# Side-chain swaps in a minibinder against an L,D-transpeptidase

The target is the L,D-transpeptidase catalytic domain from Catalinimonas alkaloidigena.

Target sequence: MVLLWGWSACTSPTTEQTGRPSSTHPPAVHATVPPTLSRLCDSLHLTPEQLRIVVTKSQYTLTVWHDSLALRGYDVVFGANPVDDKLRQGDHCTPEGTFRVKSKYPHAKWSYFIWLDYPTDDSWRKHRRAKLEGRIPPEAEIGGEIGIHGVPKGYDHAIRYKQNWTQGCVSMTTADLEDLYAVVTEGMLLEIKH

Starting binder sequence: NGLTEEDREKYLKEFLKMSKKQYELAGLSEEDVKEIVKNISAQQVKEMVSLHDLPYEAVMESTSDEKEREELMLAHFKQLLEGFMKANQ

Co-folded model of the target and the binder:
Amino acid sequence: MVLLWGWSACTSPTTEQTGRPSSTHPPAVHATVPPTLSRLCDSLHLTPEQLRIVVTKSQYTLTVWHDSLALRGYDVVFGANPVDDKLRQGDHCTPEGTFRVKSKYPHAKWSYFIWLDYPTDDSWRKHRRAKLEGRIPPEAEIGGEIGIHGVPKGYDHAIRYKQNWTQGCVSMTTADLEDLYAVVTEGMLLEIKH
Amino acid sequence: NGLTEEDREKYLKEFLKMSKKQYELAGLSEEDVKEIVKNISAQQVKEMVSLHDLPYEAVMESTSDEKEREELMLAHFKQLLEGFMKANQ
């Protein structure tokens, strides 16, 4: 049986047998519910200006950092081509690079939208080089309106099943987005990498 | 709220009906799709049905080109199956 992408069955990890912990393992009280990002910032006396966001496309993660400390991680999904860097409108890629939050607002369909400053100067350099090298058509447009947003109501399982459903935006569950949205401010640094 | 084997068959039938254009574009028969998803649970088949309708609104409506539309439909179907198969590892 073969799918279009030359399906090989995903590797099943074998031999993960239950390593029952000994009776000396106390209950993991703090493992039940992670603190909200707001509570973490309050307890550590951090302001949004001290935070940065790192999105790692190959791991389907968005992590909020202060210096070398990972404060909170979230599961995310991307555009329909989640592997390649965005070079033009219509390639359904999520752009890689360094961005800043341009603004944020509530969104009727996706709960909230955190708008990024794509295209940046670096975005334009990649776009023009791609045209020069013949990788995209000379008439291609660079695109815009890239951000972080939720899923439609009732569709959080799209994130669980890694459904890359956007044109290039980063998408996350409604609850995770609400947690992030409460802290994100204009100018916050964001890196999206492979 | 345990779903029965009868429920699984109901949702699988619905999934096969709604995905017919996509799996034919992939060169697959109905029997091929049944084999691919044979080990996912009734609950997961129900979730697969709901995710088939996940709106690509901005993506699908941004192109009128039939070839691009078919490529997007195929990509959607491929990642849908891949997401559920990977979740059962």

All structures and effects on binding are computed predictions, not measurements.

## 1. Variant F84D

The swap F84D, in helix 4 of the starting binder, is expected to hurt binding greatly. Phe84 rests against the target's Tyr161, whereas the Asp84 variant cannot be placed reliably on the target. A short, charged side chain is probably a poor substitute for an aromatic ring that covers the tyrosine.

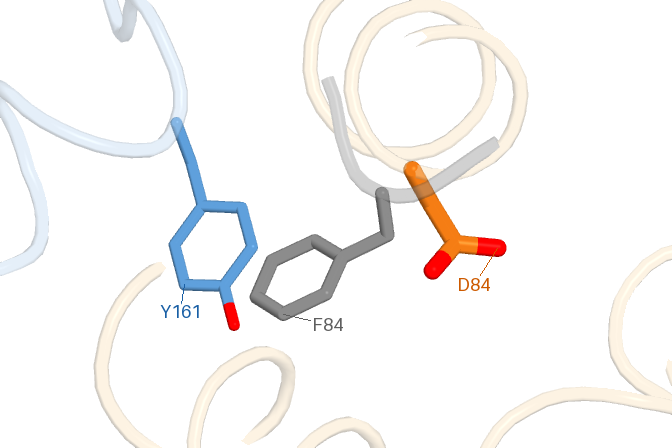
F84D beside target Tyr161, with the variant superimposed on the earlier pose; the old side chain is gray, the new one orange and the target's residues blue. Each close-up shows one of several predicted models, with close polar atoms joined by dashes; some don't hold up in repeat predictions, and the text doesn't count them.

## 2. Variant L81K

Also in helix 4, L81K is expected to hurt relative to the starting design. Neither side chain touches the target consistently, yet the binder settles differently. Its Ser50 and Leu51 gain contact with target Tyr155 and Gln163, respectively, while its Gln79 backbone loses a hydrogen bond to Gln163. The cost appears to be indirect, perhaps because leucine helps position the helix.

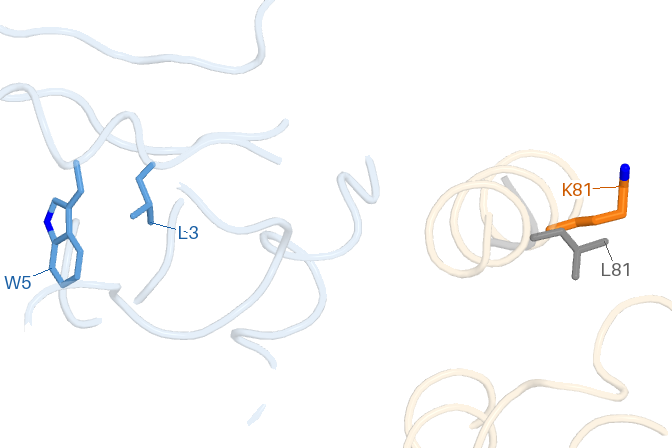
L81K, shown with target Leu3 and Trp5.

## 3. Variant L51W

L51W, in helix 3, is expected to hurt severely. Leu51 nestles against His157, Ala158 and Tyr161 on a target helix, and with tryptophan no dependable binding mode emerges. The site seems to suit the particular shape of leucine and may lack room for an indole ring. The starting sequence remains the best design so far.

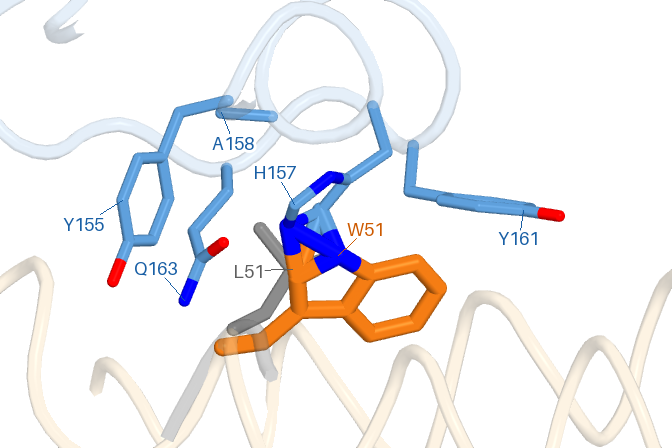
L51W among target Tyr155, His157, Ala158, Tyr161 and Gln163.

## 4. Variant V45I

The conservative helix 3 swap V45I is expected to help. Neither valine nor isoleucine has a lasting contact with the target here, but the binder repositions. Its Ser62 gives up a hydrogen bond to target Gln167 and instead lies against target His92, forming a hydrogen bond there. The extra carbon may adjust packing within the binder, although the contacts do not establish a cause. V45I is carried forward.

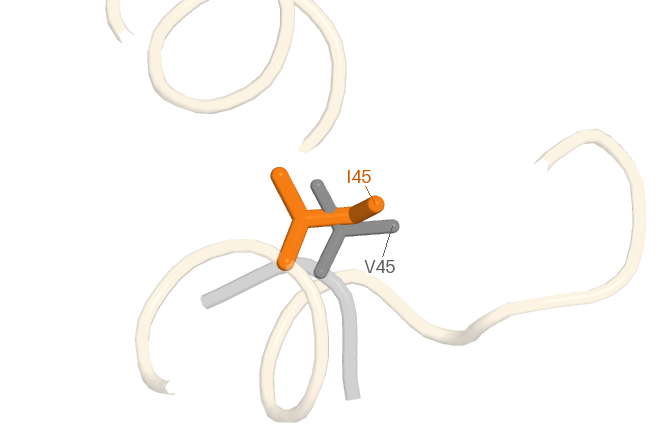
V45I, with no target residue near enough to be drawn.

## 5. Variant Q79L

Compared with the best design so far, which now contains Ile45, Q79L in helix 4 is expected to hurt. Gln79 lies against target Asn164 and forms hydrogen bonds to its side chain and backbone, as well as to the backbone of target Ala80. Leu79 keeps only the bond from its own backbone to target Gln163. The binder also moves, and its Gln44 loses a hydrogen bond to target Tyr161. These target loops probably favor an amide that can satisfy their polar groups, which a hydrocarbon cannot do.

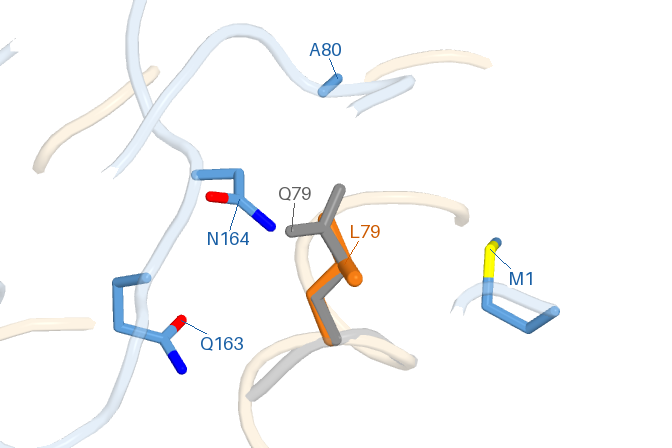
Q79L with target Met1, Ala80, Gln163 and Asn164, the earlier binder superimposed on the new pose.

## 6. Variant A58K

Introducing lysine into helix 3 through A58K is expected to hurt. Ala58 touches target Gln167, while the longer Lys58 reaches target Trp110 and Trp165 instead. The binder changes position, and its Ser62 loses both its packing and its hydrogen bond with target His92. Lysine can lie favorably along aromatic rings, but that apparently does not repay the disturbance nearby.

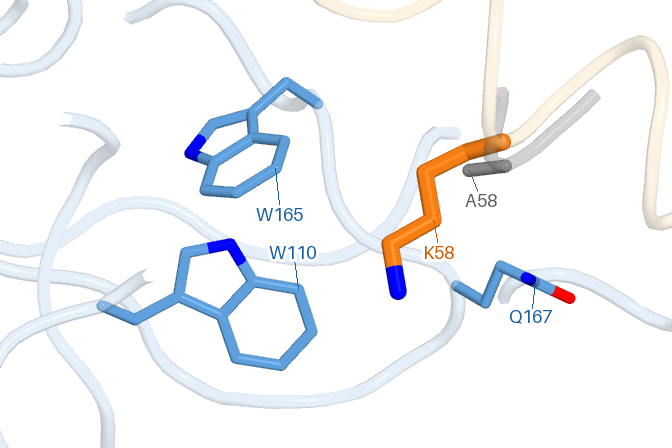
A58K near target Trp110, Trp165 and Gln167.

## 7. Variant E47I

E47I, in helix 3, is expected to hurt by a large margin. Glu47 lies against target His157 and Tyr161, forms a salt bridge with target Arg160 and makes a hydrogen bond to Tyr161. Isoleucine still touches both rings but makes neither polar interaction, and binder Ser50 also loses its hydrogen bond to His157. Packing alone therefore seems unable to replace the carboxylate.

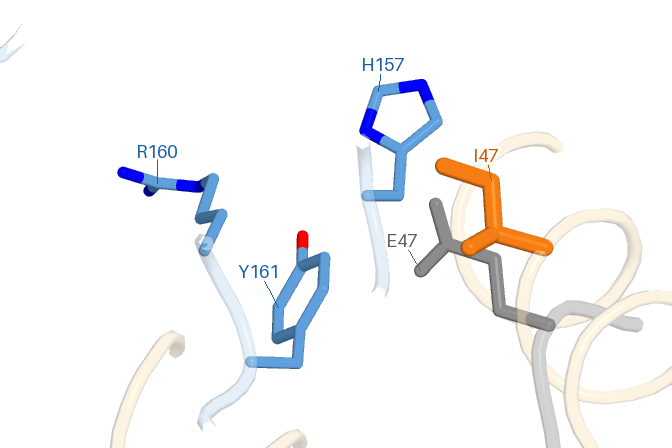
E47I facing target His157, Arg160 and Tyr161.

## 8. Variant L51T

The helix 3 swap L51T is expected to hurt greatly. In the best design so far, Leu51 sits against target Tyr155, His157 and Ala158; with threonine, the binder's placement becomes uncertain. Threonine is shorter, polar and branched next to the backbone, so it probably fills this site poorly. Together with L51W, this suggests a narrow tolerance for size and shape.

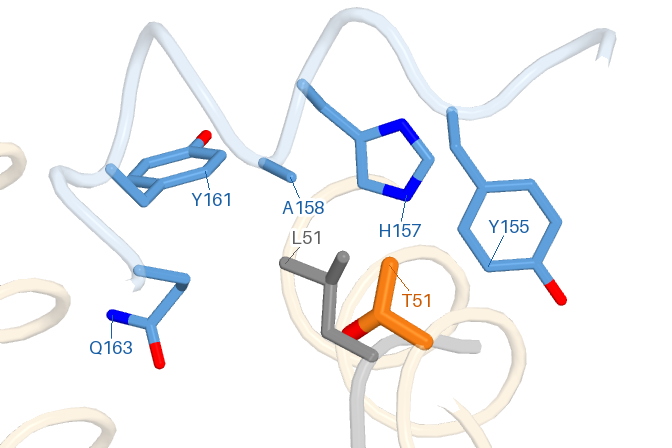
L51T with target Tyr155, His157, Ala158, Tyr161 and Gln163, the variant superimposed on the earlier pose.

## 9. Variant L28F

In a binder loop, L28F is expected to hurt severely. Neither residue engages the target persistently, but the binder sits differently: its Gln44 loses the hydrogen bond to target Tyr161, and its Ser62 no longer rests against target His92. The larger ring might disturb the binder's own fold, though the contacts do not explain the size of the effect.

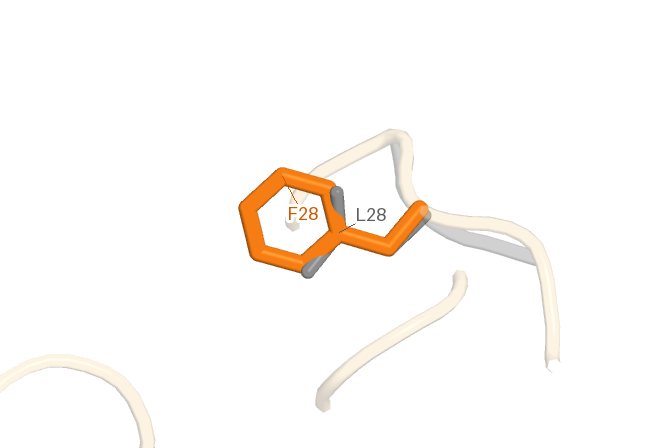
L28F, with the earlier binder superimposed on the new pose and no target residue near enough to be drawn.

## 10. Variant A58T

A58T, in helix 3, is expected to help. Threonine keeps the contact that alanine makes with target Gln167 and adds one with the adjacent Thr166. Set beside A58K, this suggests that the target loop accommodates a modest increase in size better than a long, charged chain. The best design so far becomes V45I+A58T.

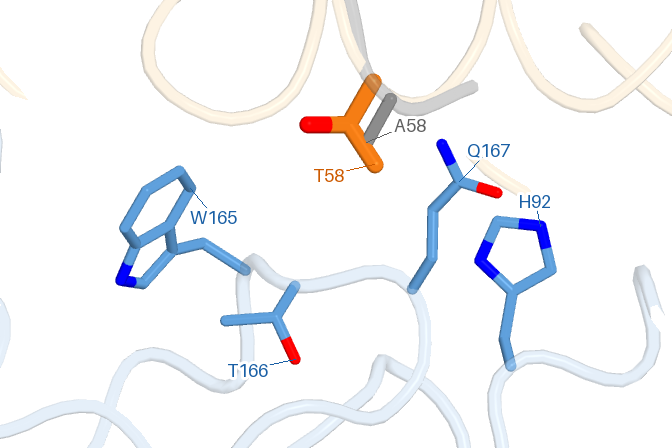
A58T alongside target His92, Trp165, Thr166 and Gln167.

## 11. Variant L51V

Made in V45I+A58T, the helix 3 swap L51V is expected to hurt greatly. Valine retains leucine's contacts with target His157 and Ala158, but loses Tyr155 and touches Gln163 instead. Because valine is also nonpolar, hydrophobicity alone appears insufficient. All three replacements point to leucine's length and branching as the likely requirement.

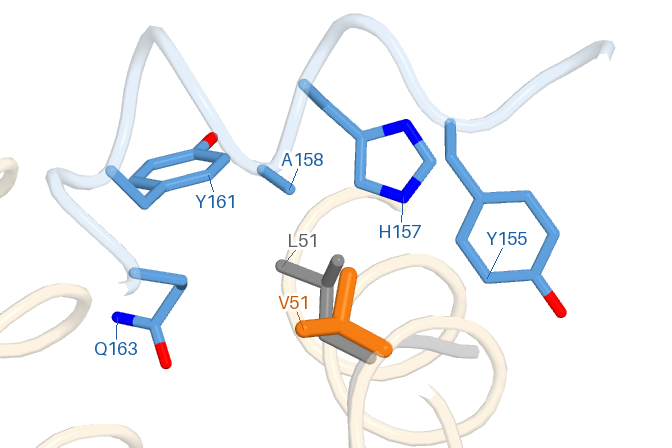
L51V among target Tyr155, His157, Ala158, Tyr161 and Gln163.

## 12. Variant L54F

One turn farther along helix 3, L54F is expected to hurt. Leu54 meets a nonpolar patch formed by target Pro152, Tyr155 and Trp165. Phenylalanine keeps these partners and adds target Ala158, but the binder is displaced, separating its Thr58 from target Thr166 and its Leu80 from target Gln163. The rigid ring may gain local contact at the expense of the fit elsewhere.

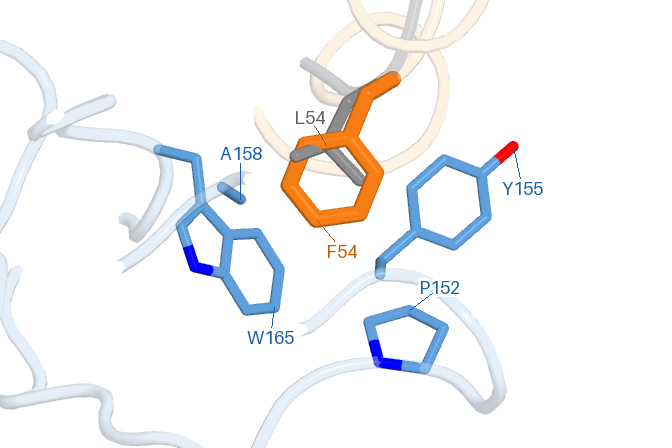
L54F with target Pro152, Tyr155, Ala158 and Trp165, the earlier binder superimposed on the new pose.

## 13. Variant P55H

Replacing a proline in helix 3, P55H is expected to help. Pro55 only grazes target Trp165, whereas histidine lies against both Trp165 and Gln163 and forms a hydrogen bond to the latter. Binder Ser50 also gains contact with target Tyr155, and binder Thr58 gains a hydrogen bond to the Trp165 backbone. The polar ring seems well matched to this mixed aromatic and polar surface. Removing proline may also regularize the helix, and this swap cannot separate the two effects. The best design so far is now V45I+P55H+A58T.

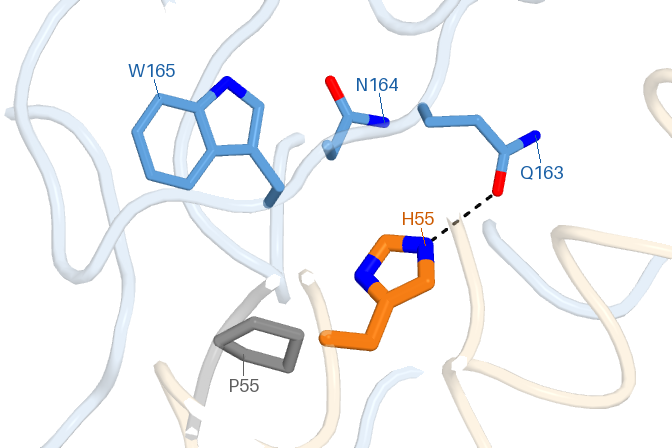
P55H next to target Gln163, Asn164 and Trp165.

## 14. Variant E47L

Against that design, E47L in helix 3 is expected to hurt. Like isoleucine, leucine preserves contact with target His157 and Tyr161 but forfeits the salt bridge to Arg160 and the hydrogen bond to Tyr161. Target Gln163 gains contact with binder Leu51 and loses it with binder Leu80, and the interactions that binder Ser50 and Thr58 acquire with P55H disappear. The missing carboxylate is the likeliest shared cause for both swaps at position 47.

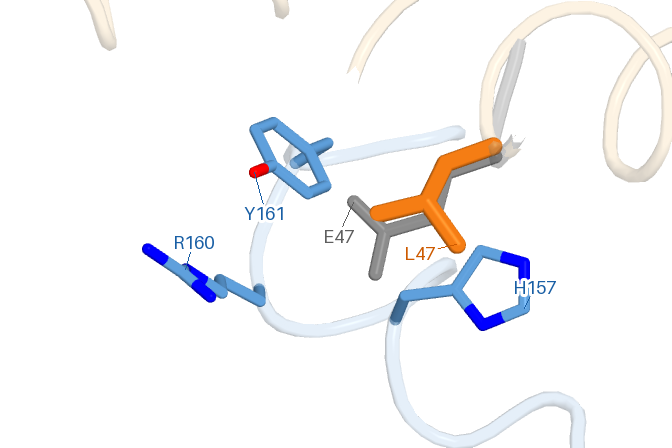
E47L facing target His157, Arg160 and Tyr161.

## 15. Variant E71R

The charge reversal E71R, in helix 4, is expected to leave binding about the same. Neither glutamate nor arginine makes sustained contact with the target, which plausibly explains why charge matters little here. The swap is not carried forward.

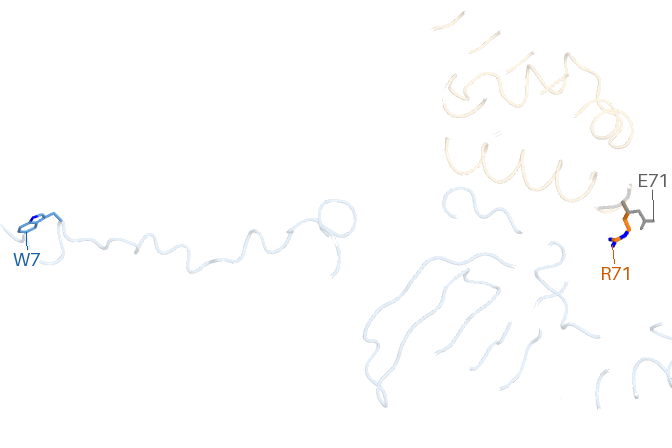
E71R, shown with target Trp7.

## Final design

The best design overall is V45I+P55H+A58T. It is predicted to bind far better than the starting design, and its interface is modelled with confidence.

Final binder sequence: NGLTEEDREKYLKEFLKMSKKQYELAGLSEEDVKEIVKNISAQQIKEMVSLHDLHYETVMESTSDEKEREELMLAHFKQLLEGFMKANQ

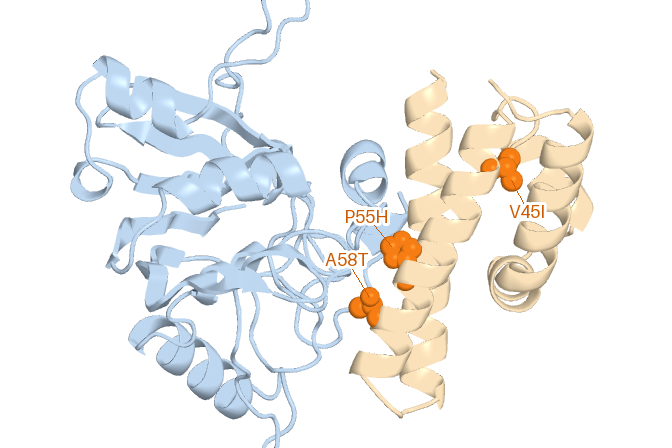
The final complex, with the target in pale blue, the binder in pale orange and the side chains changed by V45I+P55H+A58T as orange spheres.

## What the predictions favor

The predictions favor a binder whose helices 3 and 4 cover the target from Pro152 to Gln167 with closely fitted nonpolar side chains. Binder position 51 prefers leucine against target His157 and Ala158. At position 54, leucine does better than phenylalanine against target Pro152, Tyr155 and Trp165. Binder Phe84 covers target Tyr161, although aspartate is the only alternative examined there.

Polar partners complete the modelled interface: glutamate at binder position 47 for target Arg160 and Tyr161, glutamine at 79 for target Asn164, histidine at 55 for target Gln163 and Trp165, and a compact threonine at 58 for the Trp165 backbone. Isoleucine is favored at 45, apparently through an indirect effect.

The swaps to avoid are those that make binder positions 47 or 79 nonpolar, resize Leu51, enlarge Leu54, or put lysine at 58 or aspartate at 84. Positions without target contacts also call for care: E71R is predicted to be neutral, but L81K and especially L28F are expected to hurt.